# Nanobody mutations against a DNA ligase D 3'-phosphoesterase domain

The target was a DNA ligase D 3'-phosphoesterase domain-containing protein from Planctomycetota.

Target sequence: MNGNRFVVQEHTTPEGIHWDLMLERDGVLLTFRLEDEPAQSLGHTVRAVKIFDHPLRFLTYEGPVQKGTGNVRIADRGAYECRSQSEDLLALALDGIVLRGDFTLTRIEGDEWRFSAQNAHERG

Starting nanobody, numbered sequentially along the chain: EVQLVESGGGLVQAGGSLRLFCAASGFAVSDYWMAWLRQAPGKRREWVALITTDGDTAYADSVKDRFTISRDNAKNTVSLQMNSLKPEDTAIYFCARVENNRYTLWGQGTQVTVSS

The two are predicted to dock like this:
Amino acid sequence: MNGNRFVVQEHTTPEGIHWDLMLERDGVLLTFRLEDEPAQSLGHTVRAVKIFDHPLRFLTYEGPVQKGTGNVRIADRGAYECRSQSEDLLALALDGIVLRGDFTLTRIEGDEWRFSAQNAHERG
Amino acid sequence: EVQLVESGGGLVQAGGSLRLFCAASGFAVSDYWMAWLRQAPGKRREWVALITTDGDTAYADSVKDRFTISRDNAKNTVSLQMNSLKPEDTAIYFCARVENNRYTLWGQGTQVTVSS
Repeated sequence: MNGNRFVVQEHTTPEGIHWDLMLERDGVLLTFRLEDEPAQSLGHTVRAVKIFDHPLRFLTYEGPVQKGTGNVRIADRGAYECRSQSEDLLALALDGIVLRGDFTLTRIEGDEWRFSAQNAHERG
Repeated sequence: EVQLVESGGGLVQAGGSLRLFCAASGFAVSDYWMAWLRQAPGKRREWVALITTDGDTAYADSVKDRFTISRDNAKNTVSLQMNSLKPEDTAIYFCARVENNRYTLWGQGTQVTVSS
């Protein structure tokens, strides 16, 4: 269970802001791009996209990216525990500043996933 | 014109090696994160390898220690060295440009077939 940390990076670009949930696993960061602010997952299902793993240094990195056209800051951080895992589901206990409690990542199709707190209400 | 063109695919026996190349036009590969992805018959496209502008790399678990991504800024290319190939590595391999954690440009792909 060593190395079970997570971060949420807030990535500001000229086109807008997006968030990436990153879970430390086996020396890299398993990464999901969130389509809404992380806090929305506490009450609603948030659309997520599974993307490439990130190098571990992004667990703590803040600053410019994309040769200065983008900037990242850490919007949340903490420990996590994977309670169960399958090809289409990650059940997570997150202990962050914003994201605290039990959450799920559930694959819908391909790289499209959903992220929410276990008791979150789905939006219509 | 902005494009990526993959090459180097082919038929290879299990246990063999193959090197793929991705030539970029219209932009410098040194300015972007670059990735390789693959799509096996009947499966979804999956990410394989990443190289950042700072030279950090990351690999999918299925290819770790067998594949190596690299970049040649002088030739404006990205390459994927594939060793210890297995039949399950059979796929169309795509090079992609990454901007702000999105794939923003794709090549047409090159076929790799690994026979036993």

All structures and outcomes here come from computed predictions, and no affinity was measured.

## CDR2 and CDR3 around target Phe52

Round 1 changed the binder's leucine 50 to lysine and aspartate 56 to glutamate. Leu50 had packed against target Phe52, while Asp56 touched target Pro55 and formed a salt bridge with Arg57. The pair came out ahead in the prediction and became the baseline. Both residues kept those contacts, apart from some packing against Arg57, and Lys50 added a hydrogen bond to the target's Asp53 backbone, which may have helped.

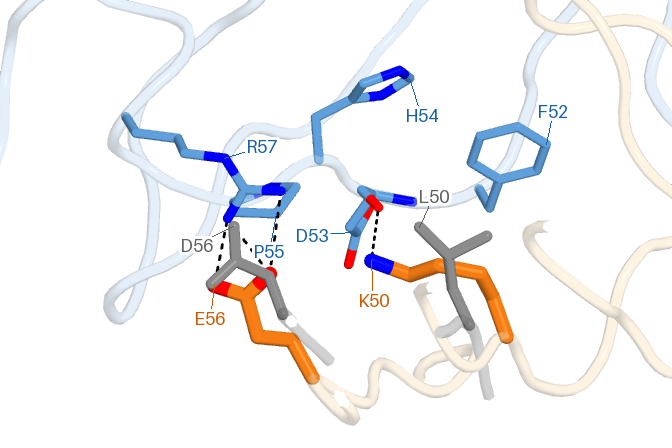
Leucine 50 to lysine and aspartate 56 to glutamate near target Phe52, Asp53 and Arg57, with old side chains gray, new ones orange and target residues blue. Each close-up shows one of several predicted models, with close polar atoms joined by dashes; the description keeps to bonds found in a majority of the models.

Round 2 combined aspartate 54 to glutamine, asparagine 100 to threonine and tyrosine 103 to methionine. Asp54 had paired with target Arg57, Asn100 had hydrogen-bonded to target His11, Gln66 and Thr69, and Tyr103 had rested on target Phe52. The variant fell far behind in the prediction and could not be placed reliably. Shortening residue 100 may have broken its polar network.

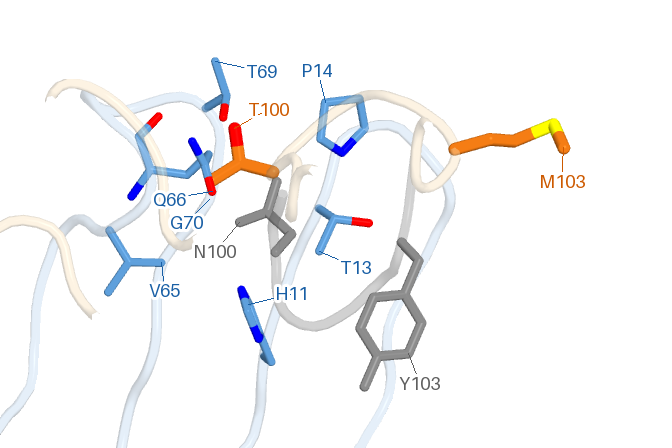
Asparagine 100 to threonine and tyrosine 103 to methionine, with target His11, Gln66 and Thr69.

Round 3 introduced aspartate 31 to phenylalanine and asparagine 101 to tryptophan. Asp31 had formed a salt bridge with target Lys67, and Asn101 had hydrogen-bonded to target Asp20 and His54, its backbone bonding to Arg33. The mutations were computed to be strongly unfavorable, leaving the binding mode uncertain. Large aromatics probably suited these polar surroundings poorly.

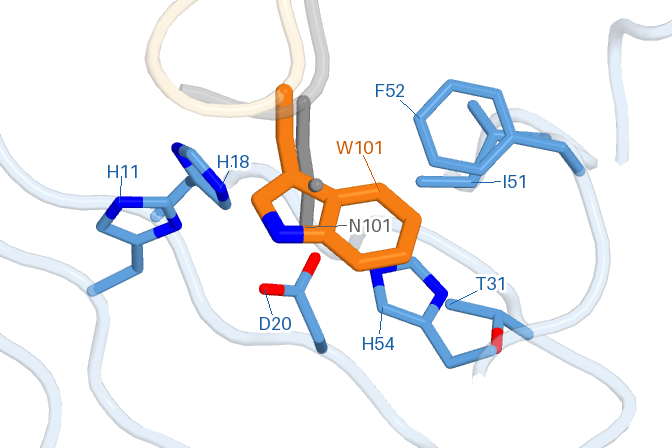
Asparagine 101 to tryptophan, with target His11, Asp20 and His54.

In round 4, asparagine 101 to lysine accompanied tyrosine 103 to leucine, altering two residues that touched target Phe52. The prediction put this pair far behind, with no dependable placement. Any attraction between lysine and target Asp20 apparently failed to replace the old hydrogen bonds and ring packing.

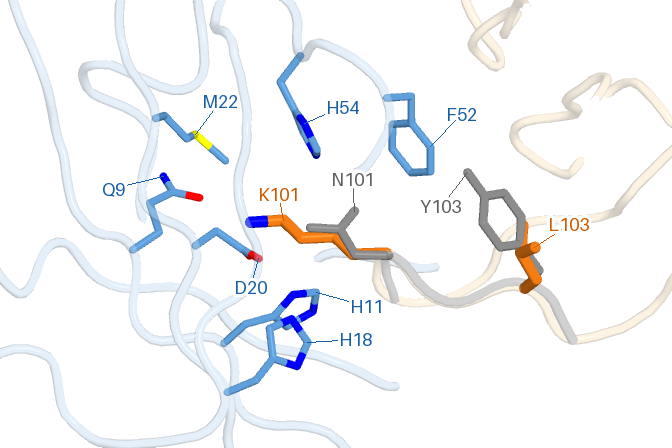
Asparagine 101 to lysine and tyrosine 103 to leucine, with target Asp20, Phe52 and His54.

Round 5 tested tyrosine 32 to histidine, asparagine 101 to alanine and arginine 102 to glutamate. Tyr32 had grazed target Gln66, Asn101 had bonded to target Asp20 and His54, and Arg102 had lain against target Arg33 while pairing with Glu35. The set was computed to be highly unfavorable, and no clear complex emerged. Reversing the charge at 102 may have traded repulsion from Arg33 for repulsion from Glu35.

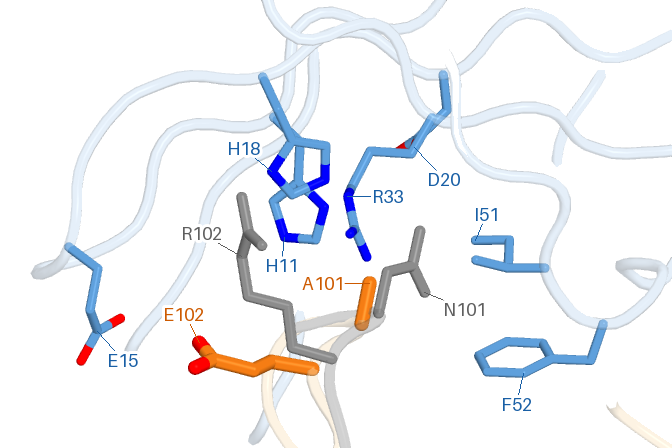
Asparagine 101 to alanine and arginine 102 to glutamate, with target Asp20 and Arg33.

Round 6 brought tryptophan 33 to aspartate, glutamate 56 to aspartate and arginine 102 to aspartate. Trp33 had packed against target Phe52, His54 and Phe58, while Glu56 and Arg102 had paired with target Arg57 and Glu35, respectively. The design came out far behind, its predicted position unresolved. A small charged group was probably a poor partner for the target's aromatic cluster.

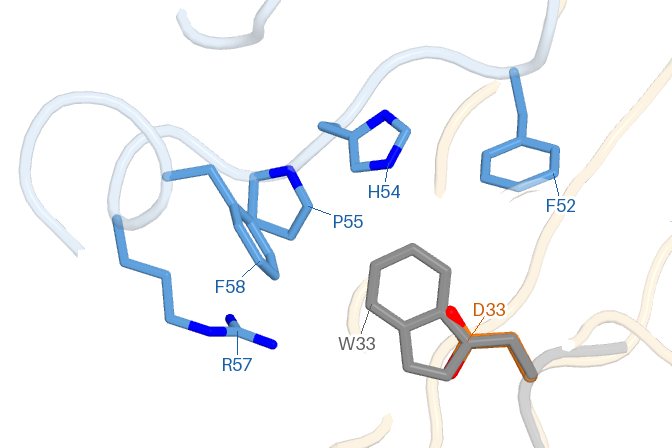
Tryptophan 33 to aspartate, with target Phe52, His54 and Phe58.

Round 7 made the mutations lysine 50 to threonine, glutamate 99 to aspartate and asparagine 100 to glutamate. Lys50 had contacted target Phe52 and Asp53, and both CDR3 residues had touched target Gln66, with Asn100 also reaching His11, Thr13 and Thr69. The computed result was strongly unfavorable. Thr50 retained only Phe52, Asp99 scarcely reached Gln66, and Glu100 kept only the Thr69 bond. Binder Trp33 gained contact with Gln66, but the thinner CDR3 network likely mattered more.

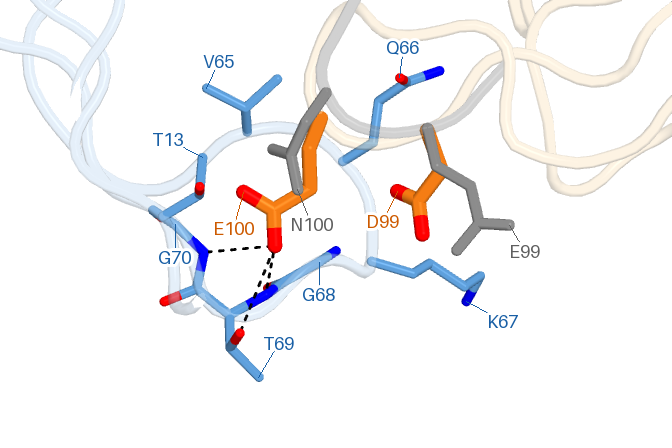
Asparagine 100 to glutamate and glutamate 99 to aspartate, with target Thr13, Gln66 and Thr69.

## The face against target Phe52 to Phe58

Round 8 paired lysine 50 to leucine with tyrosine 59 to leucine. Lys50 had packed on target Phe52 and bonded to the Asp53 backbone, while Tyr59 only brushed Asp53. This design came out ahead in the prediction and became the baseline, retaining Glu56. Leu50 kept the packing without the hydrogen bond, which was evidently dispensable, and Leu59 remained peripheral. Binder Thr52 and Glu56 gained packing on target Pro55 and Arg57, respectively, suggesting that CDR2 sat more closely.

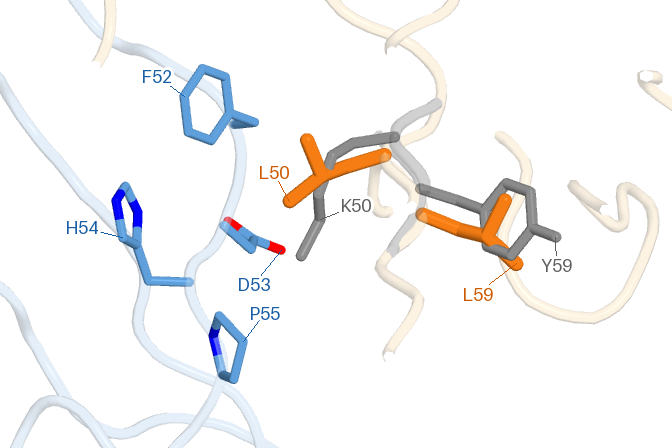
Lysine 50 to leucine and tyrosine 59 to leucine, with target Phe52, Asp53 and Pro55.

In round 9, tryptophan 33 to histidine joined arginine 102 to glutamate. Trp33 had covered target Phe52, His54, Pro55 and Phe58, and Arg102 had lain against target Arg33. The pair was computed to be very unfavorable and gave no trustworthy arrangement. Histidine may have been too small and polar to cover the same patch.

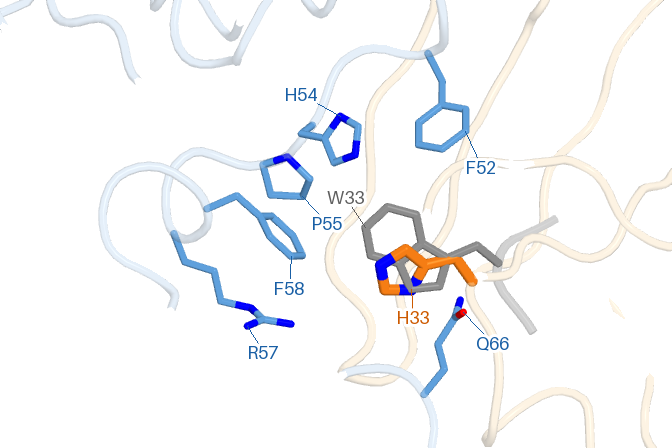
Tryptophan 33 to histidine, with target Phe52, His54, Pro55 and Phe58.

Round 10 changed tyrosine 32 to phenylalanine and leucine 50 to tryptophan, at a marginal contact with target Gln66 and a packing contact with target Phe52. The variant landed far behind in the prediction, without a convincing fit. The bulky indole may have crowded Phe52.

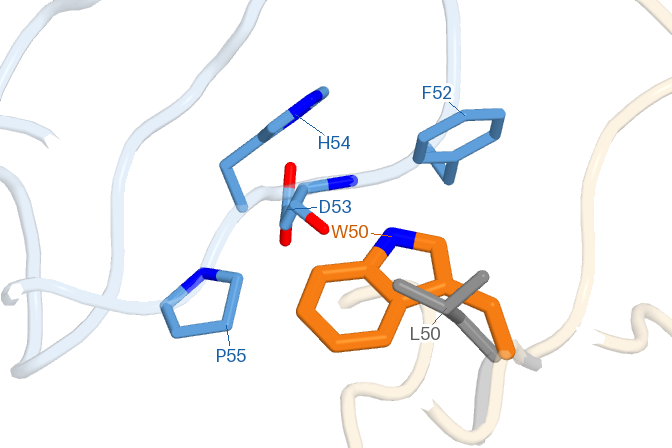
Leucine 50 to tryptophan, with target Phe52 and Asp53.

Round 11 combined leucine 50 to phenylalanine with asparagine 101 to threonine. Both old residues had touched target Phe52, and Asn101 had also bonded to Asp20, Arg33 and His54. The combination was computed to be strongly unfavorable, with an uncertain placement. Crowding at 50 or strain from a branched residue in the CDR3 loop could have been responsible.

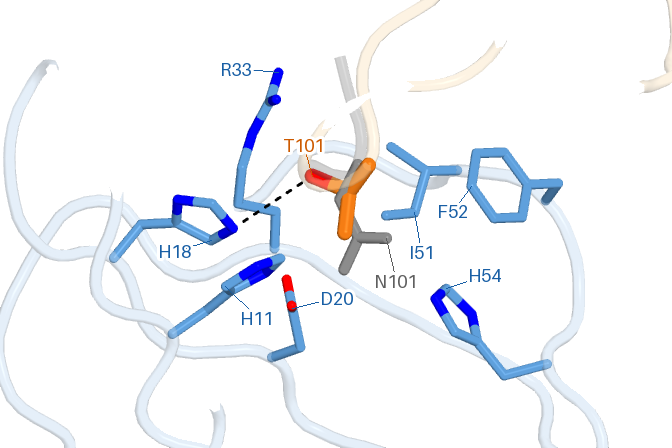
Asparagine 101 to threonine, with target Asp20, Arg33 and His54.

## CDR3 against target His11, Arg33 and Gln66

Round 12 introduced alanine 58 to histidine, asparagine 100 to aspartate and tyrosine 103 to glycine. The old residues had contacted, in order, target Asp53, the His11, Thr13 and Gln66 group, and Phe52. The prediction left the variant far behind and its orientation in doubt. Losing both an amide donor and an aromatic ring probably weakened the modelled CDR3 interface.

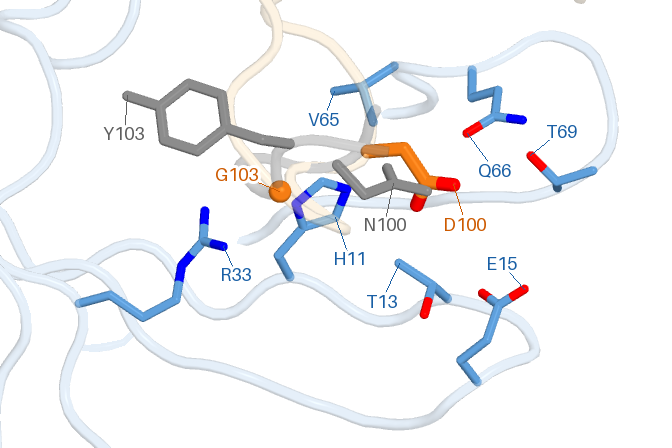
Asparagine 100 to aspartate and tyrosine 103 to glycine, with target His11, Thr13 and Gln66.

Round 13 tested aspartate 31 to serine, asparagine 101 to lysine and tyrosine 103 to tryptophan. Asp31 had paired with target Lys67, and the other two had flanked target Phe52. These mutations were computed to be highly unfavorable, and the binder could not be located with confidence. Serine gave up the salt bridge, while the larger CDR3 residues may have fitted poorly.

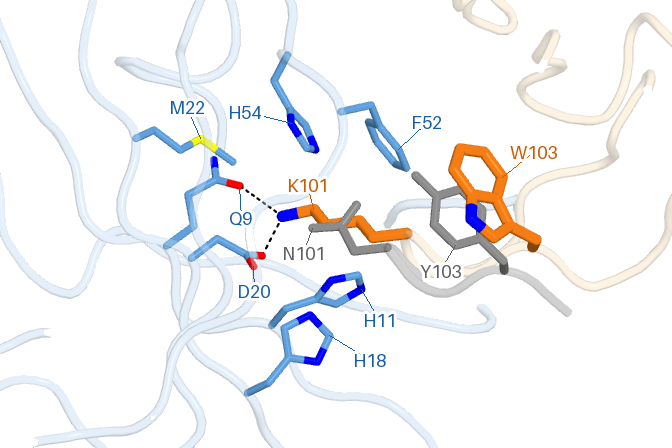
Asparagine 101 to lysine and tyrosine 103 to tryptophan, with target Asp20, Phe52 and His54.

In round 14, glutamate 99 to glycine and tyrosine 103 to glutamate replaced residues packing on target Gln66 and Phe52, respectively. The design came out far behind, with no reliable predicted complex. Glycine offered no side chain for packing, and a carboxylate was probably ill suited to Phe52.

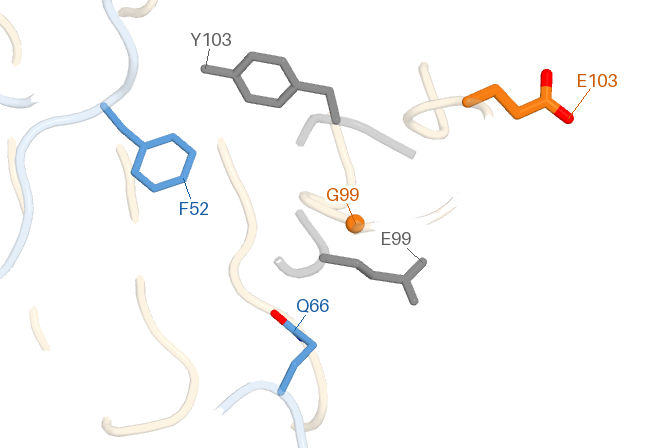
Glutamate 99 to glycine and tyrosine 103 to glutamate, with target Phe52 and Gln66.

Round 15 comprised asparagine 100 to aspartate, asparagine 101 to phenylalanine and tyrosine 103 to phenylalanine. The asparagines had bonded to target His11, Gln66, Asp20, Arg33 and His54, and Tyr103 had touched target Phe52. The set was computed to be very unfavorable, leaving the fit unresolved. Removing both amides probably mattered more than losing the tyrosine hydroxyl.

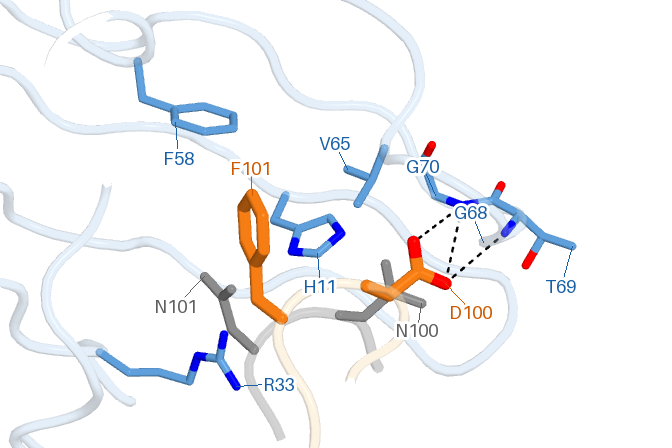
Asparagine 101 to phenylalanine and asparagine 100 to aspartate, with target His11, Arg33 and Thr69.

Round 16 changed glutamate 99 to aspartate and arginine 102 to lysine, where the old residues packed on target Gln66 and Arg33, respectively. The prediction placed the pair far behind. Lys102 still touched Arg33, but Asp99 only grazed Gln66 and Thr69. Shorter reach may have contributed, although the contacts hardly explained so large a drop.

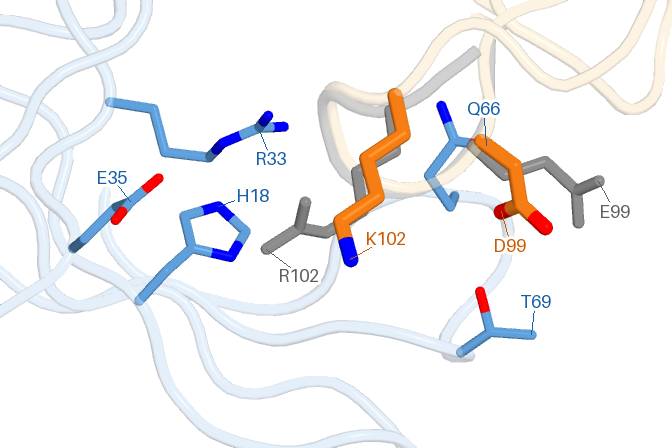
Arginine 102 to lysine and glutamate 99 to aspartate, with target Arg33, Glu35 and Gln66.

## The CDR2 edge and the CDR3 loop

Round 17 combined glutamate 56 to tyrosine, glutamate 99 to asparagine and asparagine 101 to tyrosine. Glu56 had paired with target Arg57, Glu99 had touched target Gln66, and Asn101 had bonded to target Asp20 and His54. The variant came out behind in the prediction. Tyr101 packed broadly, bonded to target Gln9 and kept the backbone bond to Arg33, while Asn99 still touched Gln66. Tyr56 packed on target His54 and Pro55 but lost the salt bridge, and binder Asn100 lost Gln66; these losses may have outweighed the gains.

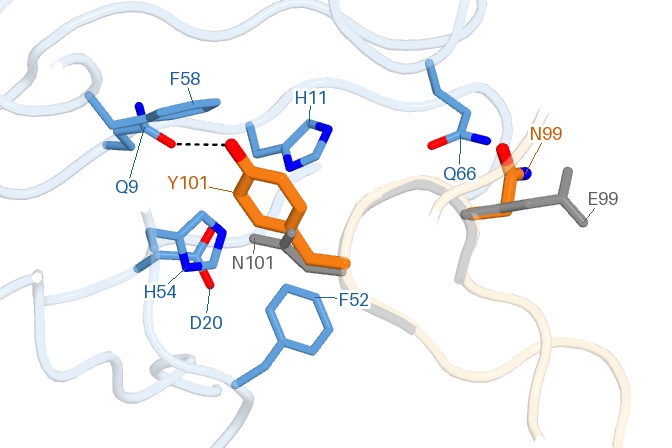
Asparagine 101 to tyrosine and glutamate 99 to asparagine, with target Gln9, Asp20 and Gln66.

Round 18 introduced methionine 34 to isoleucine and alanine 58 to valine. Met34 had made no consistent target contact, and Ala58 had touched target Asp53. The pair was computed to be favorable and became the baseline. Ile34 stayed out of the interface, whereas Val58 also reached target Val28 and Pro55, plausibly filling nonpolar space. Elsewhere, binder Arg44 gained a salt bridge with target Glu87, and binder Asn100 lost its backbone bond to target Gln66.

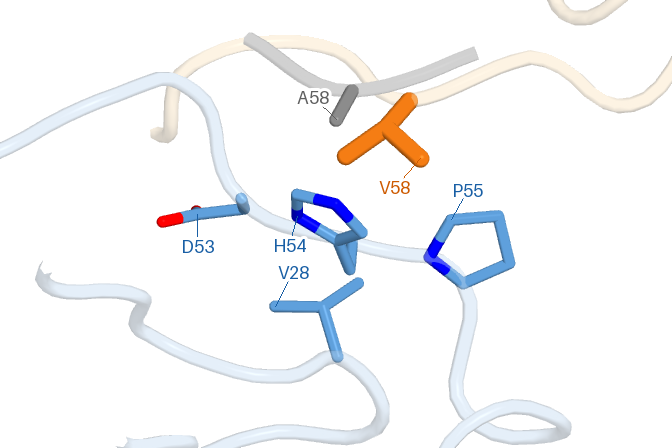
Alanine 58 to valine, with target Val28, Asp53 and Pro55.

Round 19 made the mutations aspartate 54 to serine, valine 98 to isoleucine and asparagine 101 to glycine. Asp54 had paired with target Arg57, Val98 had packed on target Phe52, and Asn101 had bonded to target Asp20, His54 and Arg33. The design came out ahead in the prediction and became the baseline. Ser54 only brushed Arg57, Ile98 stayed on Phe52, and Gly101 kept just the backbone bond to Arg33. Binder Asn100 regained its Gln66 bond and Trp33 gained packing on target Pro55, though binder Arg44 and Arg102 lost salt bridges. Glycine and asparagine both tolerate unusual backbone angles, so loop shape may have mattered more at 101 than side-chain bonds.

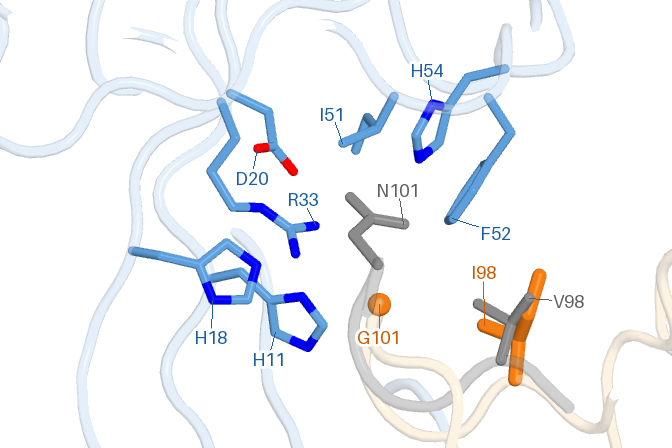
Asparagine 101 to glycine and valine 98 to isoleucine, with target Arg33, Phe52 and His54.

## What the predictions favor on this target

The round 19 design was the best overall, far ahead of the start and with a confidently predicted interface. It carried Ile34, Ser54, Glu56, Val58, Leu59, Ile98 and Gly101.

Final sequence: EVQLVESGGGLVQAGGSLRLFCAASGFAVSDYWIAWLRQAPGKRREWVALITTSGETVLADSVKDRFTISRDNAKNTVSLQMNSLKPEDTAIYFCARIENGRYTLWGQGTQVTVSS

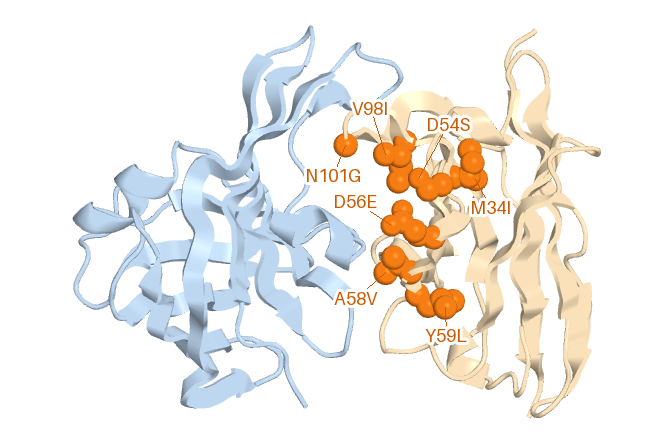
The final complex, with the target pale blue, the binder pale orange and side chains that differ from the start as orange spheres.

Every round changed several residues, so preferences at single positions remain inferences. The predictions favored enclosing target Phe52 with aromatic binder residues at 33, 47 and 103 and aliphatic ones at 50 and 98, with a modest nonpolar side chain at 58 against target Val28 and Pro55. Around that core, they favored binder Asp31 opposite target Lys67, an acid at 56 opposite target Arg57, Glu99 beside target Gln66, and Asn100 bonding to target His11, Gln66 and Thr69. Position 101 did best as glycine or asparagine, with its backbone bonded to target Arg33.

The predictions disfavored designs that replaced Trp33, Asn100, Arg102 or Tyr103, put an aromatic ring at 50, shortened residue 99, or placed the other tested residues at 101, even one as small as alanine.